Interviewer: The site on integration host factor subunit beta is an oily patch of helix and strand with charged residues around its rim. How does a small helical binder cover the greasy middle while satisfying those charges?

The target is MTKADLVEQVSEAIGPGVTKKDCALVVDGFLNAVKKALANGENIEIRGFGTFKVRARKSRMARNPRTGDSVEVPPRHVPVFKPSKHLRTRVEKSARARGEGS

The starting binder is SSYAEELLAELGSPEASTEAILLRGFRALLVRIREARLAEAATDDPEVKRRIRRYVRRIVQEGSEAQFSLVGQVNPLAAAAEDEDEDD

The predicted pose of the binder on its target:
Amino acid sequence: MTKADLVEQVSEAIGPGVTKKDCALVVDGFLNAVKKALANGENIEIRGFGTFKVRARKSRMARNPRTGDSVEVPPRHVPVFKPSKHLRTRVEKSARARGEGS
Amino acid sequence: SSYAEELLAELGSPEASTEAILLRGFRALLVRIREARLAEAATDDPEVKRRIRRYVRRIVQEGSEAQFSLVGQVNPLAAAAEDEDEDD
């Protein structure tokens, strides 16, 4: 699924009287606000959906499981998404309906 | 009051779901964009057209930020307390 596919779904949800170009503008505005907040180190909690935040990862040594060689994992800041309980439950329910849950 | 404050007043319901807030926000923005497009089409003055286009960019940015003020919260103490993470 691409951003264009998501824009189509938003356009369908909004209904007639809007163009896909303007729906794309609004979707882009949303995504840019998320990127701007994360770049500033801010969290964005979206209730019922999840939280966007930035985590600091420390440098550590890890092993290549195939060769056993030690590899340094350098320190970095990474954006992360923590799904809400509501979203996790919805995903699990849908997976069970497809016969994937045990 | 600024446009962002007006948008917050239209969207802000303490009991509204996040999805309802986002949908109302998107629809409010799209209505205002459509009105701006109609006003742009009604003039032949290129300076007025440029001002309308700048207005559209501004309300998209301000409106998106206002939605995050309603649904997104920053709480450094709560975020630190919730920072038990399984990624390590």
């Amino acid at each position: 699924m691409t951003k264009a596919d998501l824009v189509e779904q938003v356009s369908e949800a909004i209904g007639p009287g809007v163009t896909k170009k303007d729906c794309a503008l609004v979707v882009d505005g949303f995504l840019n606000a998320v990127k701007k907040a994360l770049a500033n180190g801010e969290n964005i909690e979206i209730r019922g959906f999840g939280t966007f935040k930035v985590r600091a990862r420390k440098s550590r040594m890890a092993r290549n499981p195939r060769t056993g060689d030690s590899v340094e994992v350098p320190p970095r800041h990474v954006p992360v998404f923590k799904p809400s309980k509501h979203l996790r439950t919805r995903v699990e329910k849908s997976a069970r309906a497809r016969g994937e849950g045990s | 009051s600024s446009y962002a404050e007006e948008l917050l007043a239209e969207l802000g319901s303490p009991e509204a779901s996040t999805e309802a807030i986002l949908l109302r926000g998107f629809r409010a923005l799209l209505v205002r964009i459509r009105e701006a497009r109609l006003a742009e089409a009604a003039t032949d003055d290129p300076e007025v057209k440029r001002r309308i286009r700048r207005y559209v960019r501004r309300i998209v940015q301000e409106g998106s930020e206002a939605q995050f003020s309603l649904v997104g919260q920053v709480n450094p103490l709560a975020a630190a307390a919730e920072d038990e993470d399984e990624d390590d």

Designer: It lays its second and third helices across the site. Nothing here is measured: the structures are predictions, and each effect is judged by a model's interface score. Every trial mutates the template, meaning the best binder so far.

Interviewer: The first trial is Y3F/L11F, in the binder's first helix. What happens?

Designer: Neither original residue has a lasting contact with the target, and predicted binding is essentially unchanged. Neither phenylalanine reaches the target either, although binder R27 loses a hydrogen bond to the backbone of target I14. The template stays.

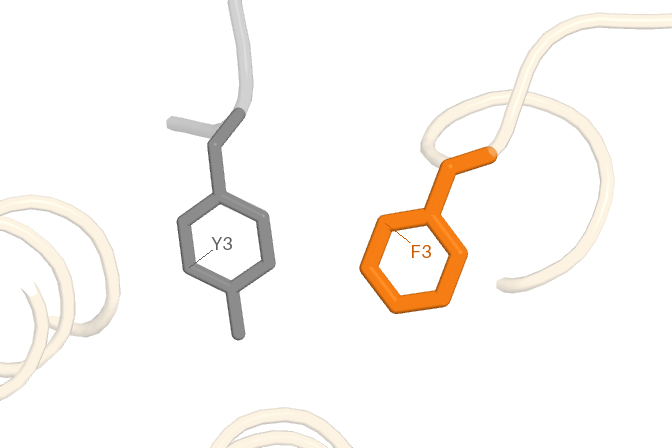
Y3F has no target residue near enough to draw; close-ups show old side chains in gray, new ones in orange and target residues in blue. Throughout, dashed lines are the polar contacts of just the one model drawn; the description keeps to bonds found in a majority of the models.

Interviewer: What about R34L/F68R?

Designer: R34, in the second helix, grazes target G17, while F68, in the third, lies against target F30, A33, V34 and I44. The variant is predicted to bind far more weakly, and the model cannot place it reliably. Burying a charge in that oily pocket is a plausible cause, but R34L could contribute too.

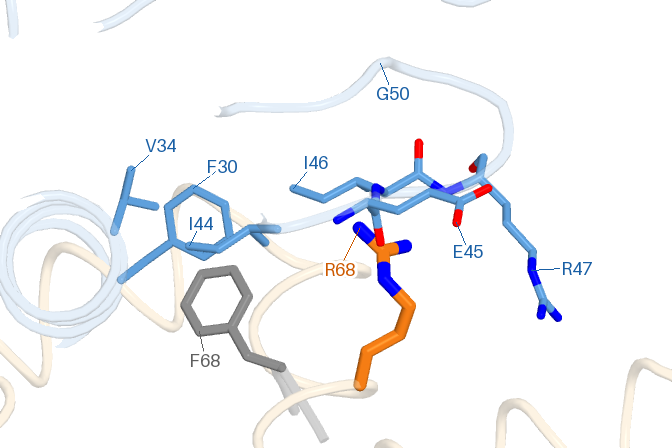
F68R is overlaid on the template's pose, near target F30, V34, I44 and I46.

Interviewer: And Q73D/D87W, farther along the third helix?

Designer: Q73 brushes target N43 and E45, and D87 has no regular partner. The pair scores level with the template, which stays. D73 makes no lasting contact, while the tryptophan rests on target R55 and V80. The pose shifts and binder S64 loses its hydrogen bond to target G29, so gains and losses may cancel.

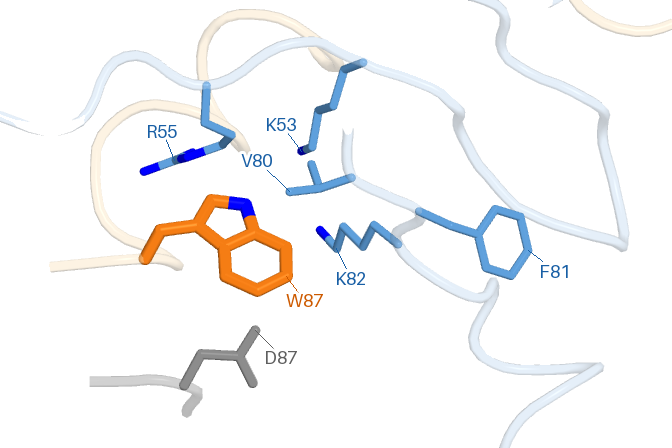
D87W is shown with target K53, R55, V80, F81 and K82.

Interviewer: What does L22V/D85S do?

Designer: L22 just reaches target F30, and D85 forms a salt bridge with target R55. The computed effect is neutral. V22 loses touch with the target and S85 only skims target K82, suggesting that this outlying salt bridge is dispensable.

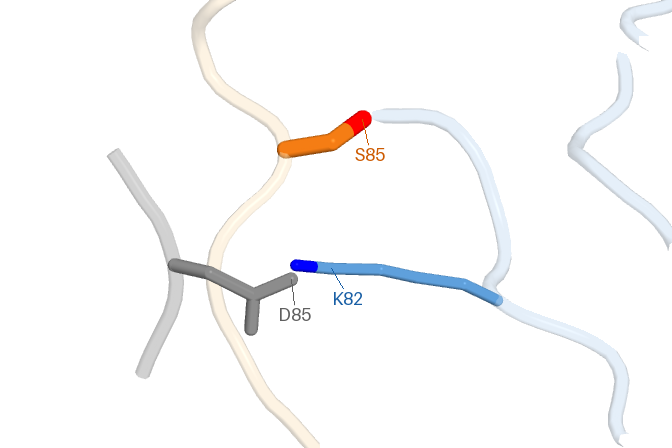
D85S appears beside target K82.

Interviewer: Next is E82M/D87N.

Designer: E82 lightly contacts target K53, and D87 is unengaged. The score hardly moves. M82 grazes target T51 and N87 grazes target K82, so the binder's acidic tail seems tolerant of losing some charge.

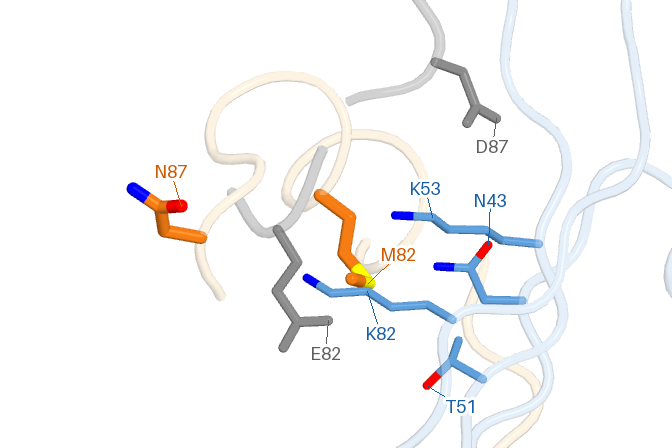
E82M and D87N are shown with target N43, T51, K53 and K82.

Interviewer: How does L30A fare?

Designer: L30, in the second helix, nestles among target I14, V18, D22, C23 and V26. The mutation leaves predicted binding about where it is, and the template stands. Alanine keeps only V18, but the pose shifts, bringing binder I33 against target L25 and binder R37 against target K21. That resettling may make up for the lost bulk.

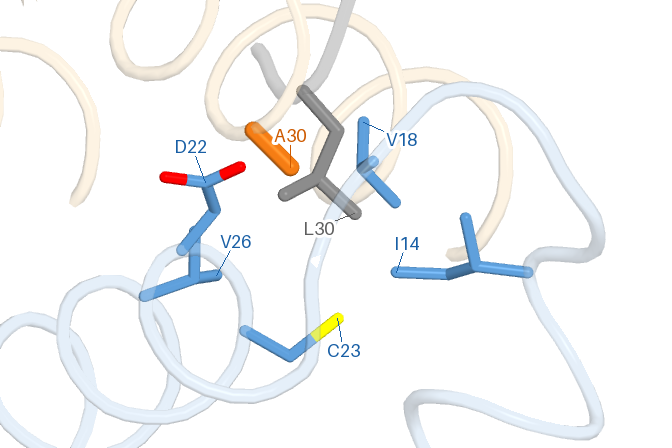
L30A is shown among target I14, V18, D22, C23 and V26.

Interviewer: And E19I, in the same helix?

Designer: E19 has only a glancing contact with target R90. The mutation is predicted to weaken binding, and no dependable pose emerges. Losing an attraction to the arginine might matter, but so faint a contact does not explain the result.

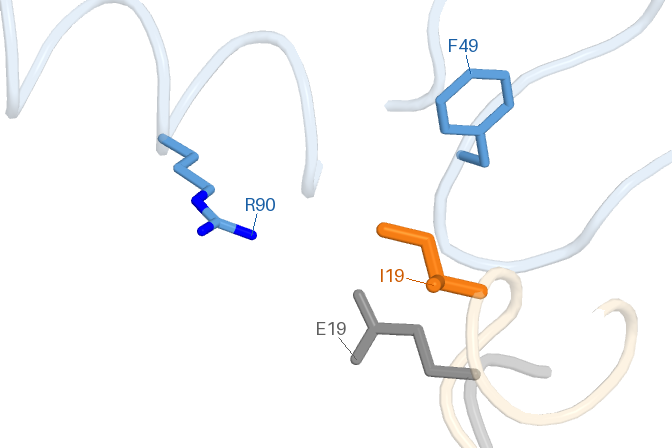
E19I is overlaid on the template's pose, near target F49 and R90.

Interviewer: What comes of A79T/E84I?

Designer: A79 skims target N43, and E84 skims target K82. The variant is on a par with the template by the score. T79 still brushes N43 and I84 now brushes target A56, contacts probably too marginal to matter.

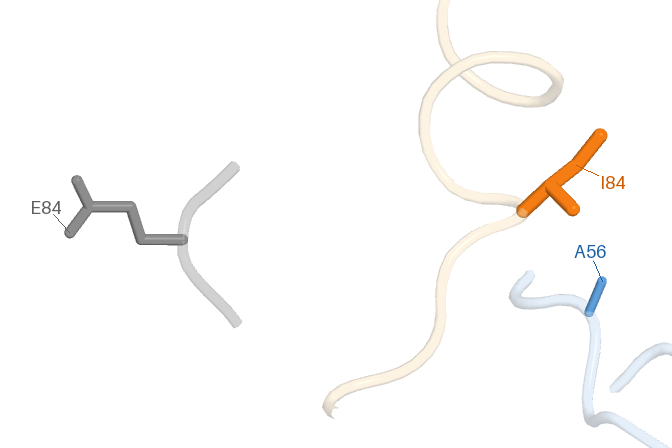
E84I appears beside target A56.

Interviewer: Now F68I.

Designer: F68 occupies the pocket formed by target F30, A33, V34 and I44. This variant is predicted to bind far more tightly and becomes the template. Isoleucine touches the same residues, while binder R27 loses its hydrogen bond to target I14, so the contacts alone do not explain the gain. A compact, branched hydrocarbon may simply fit better than a broad ring.

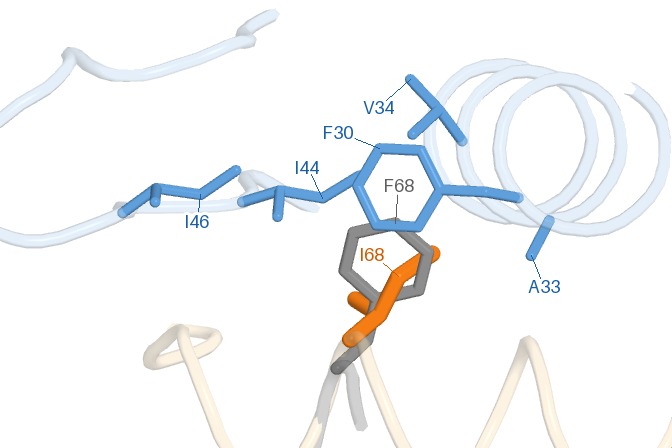
F68I is shown with target F30, A33, V34, I44 and I46.

Interviewer: With I68 in place, what does I33V do?

Designer: I33, in the second helix, leans on target D22. The mutation is computed to be unfavorable. Valine still reaches D22, but binder T18 loses contact with target I46. Perhaps removing a single carbon changes how the whole helix sits.

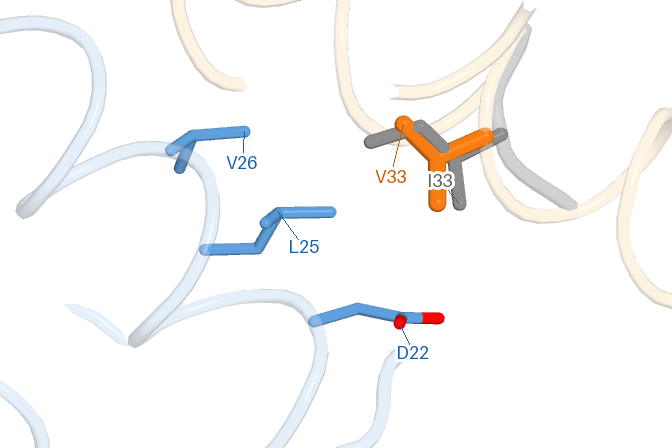
I33V is shown with target D22, L25 and V26.

Interviewer: And S64M?

Designer: S64, in the third helix, sits against target G29 and hydrogen bonds to the backbone of G29 and F30. The variant scores below the template. Methionine touches both residues but makes neither bond. Glycine leaves the target's backbone exposed, which probably suits a small hydroxyl group better than a long nonpolar chain.

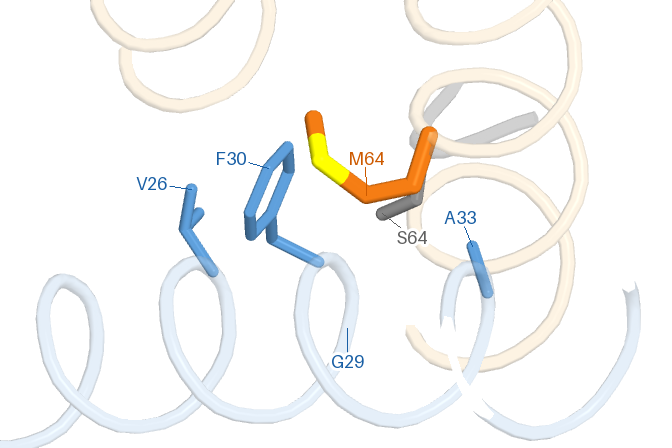
S64M is shown with target V26, G29, F30 and A33.

Interviewer: What about F26Y?

Designer: Binder F26, in the second helix, lies against target V10, V26 and F30. Adding the hydroxyl is predicted to weaken binding greatly. Tyrosine retains only target V26, and binder T18 leaves target I46, although binder R27 regains its bond to target I14. The likely trouble is a polar group in an oily recess with no partner for it.

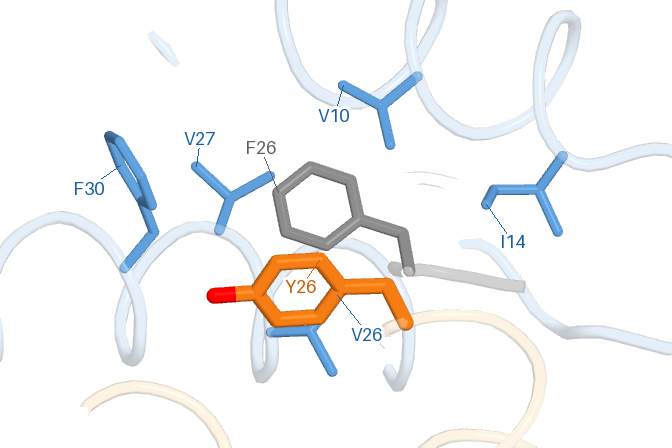
F26Y is shown with target V10, I14, V26, V27 and F30.

Interviewer: How does L30A/P76A turn out?

Designer: L30 again contacts target I14, V18, D22, C23 and V26, while P76, in the third helix, has no persistent target contact. The pair is superior by the score and joins I68 in the template.

A30 keeps only target V18, A76 stays unengaged, and the pose shifts. Binder E15 meets target R47, and binder R27 trades a backbone hydrogen bond with target A13 for bonds with I14 and P16. Binder T18 loses its bond to target R47, and binder F26 leaves target V10. Less bulk may let the second helix resettle, and removing proline may steady the third. Neither mutation is tested alone on the I68 template, so neither can take the credit.

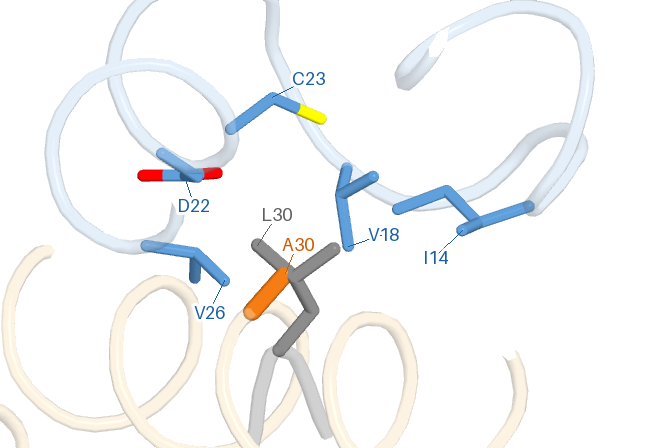
L30A is shown with target I14, V18, D22, C23 and V26.

Interviewer: On that template, what does F26M/I68F do?

Designer: Binder F26 now touches target V26 and F30, and I68 touches target A33, V34 and I44. Predicted binding is about the same, so the template holds. Methionine keeps both of its predecessor's partners, F68 adds target F30, and binder L22 loses that residue. A flexible hydrophobic chain can apparently serve at position 26 in this combination.

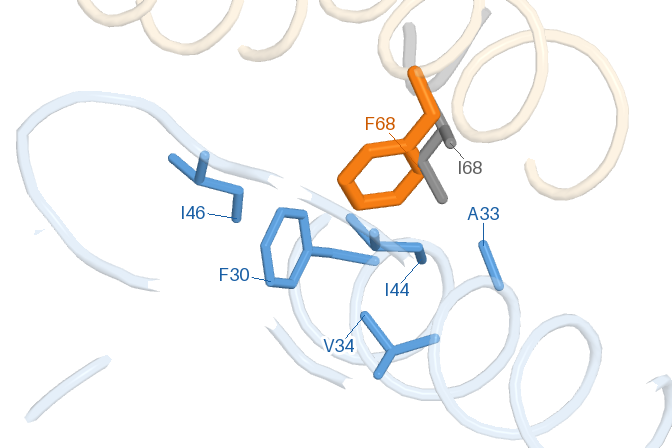
I68F is shown with target F30, A33, V34, I44 and I46.

Interviewer: And F26M/S64M?

Designer: Binder F26 has those same partners, and S64 bonds to the backbone of target G29 and F30. This pair is inferior by the score. M26 preserves its contacts, while M64 touches target V26, G29 and F30 without hydrogen bonding, and binder L22 again loses target F30. The earlier S64M result makes the missing bonds a reasonable suspect, though F26M may play a part.

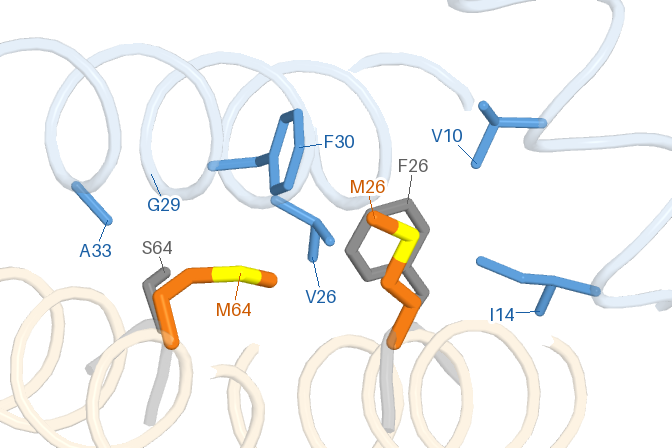
F26M and S64M are shown with target V10, I14, V26, G29, F30 and A33.

Interviewer: What about I68F by itself?

Designer: I68 rests against target A33, V34 and I44. The variant scores far below the template. The ring adds target F30, binder F26 picks up target I14, and binder L22 loses target F30. Since I68F is tolerated alongside F26M, the two positions appear coupled. Two rigid rings may crowd target F30, whereas a smaller or more flexible side chain at either position leaves room.

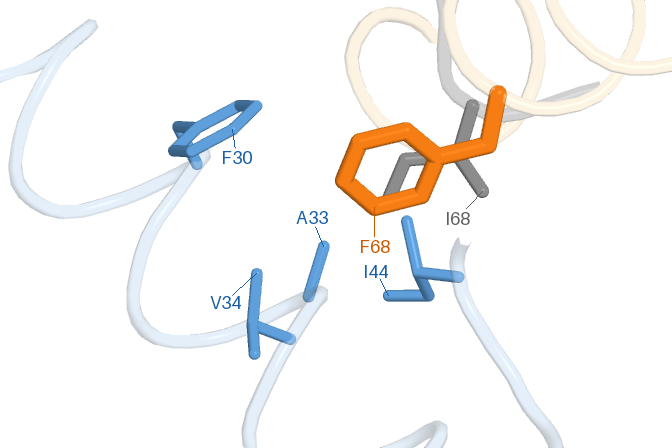
I68F is shown with target F30, A33, V34 and I44.

Interviewer: Which design comes out best overall?

Designer: The one carrying L30A/F68I/P76A. It has a confidently modelled interface and is predicted to bind far more tightly than the starting binder.

Its sequence is SSYAEELLAELGSPEASTEAILLRGFRALAVRIREARLAEAATDDPEVKRRIRRYVRRIVQEGSEAQISLVGQVNALAAAAEDEDEDD

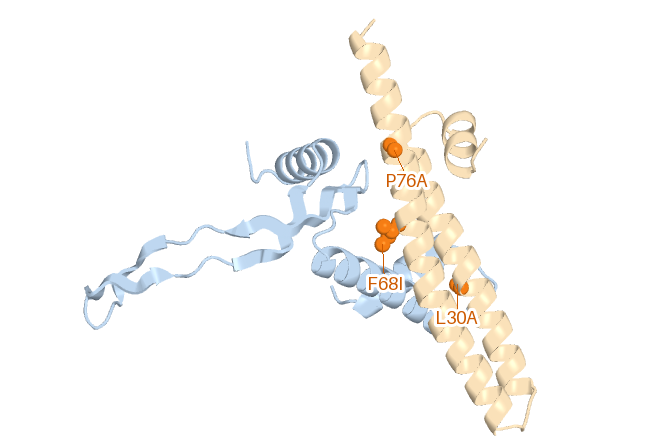
The whole final complex shows the target in pale blue, the binder in pale orange and side chains that differ from the start as orange spheres.

Interviewer: So what does this target want from a binder?

Designer: The predictions favor a well-fitted hydrophobic core around target V26, F30, A33, V34 and I44. That means isoleucine at binder position 68 and phenylalanine at 26, with methionine at 26 an option when 68 is phenylalanine. They also favor serine at 64 to bond with the target's backbone, isoleucine over valine at 33, and glutamate over isoleucine at 19. Alanines at 30 and 76 are favored as a pair.

Around the modelled rim, binder R27 bonds to the backbone of target I14 and P16, and binder R37, E65 and E82 form salt bridges with target D22, K36 and R47, respectively, though their individual worth is untested.

The predictions argue against tyrosine at 26, methionine at 64, phenylalanines at both 26 and 68, and probably a charge at 68. The mutations tried in the first helix and the acidic tail make little computed difference, so the fit of the core deserves attention first.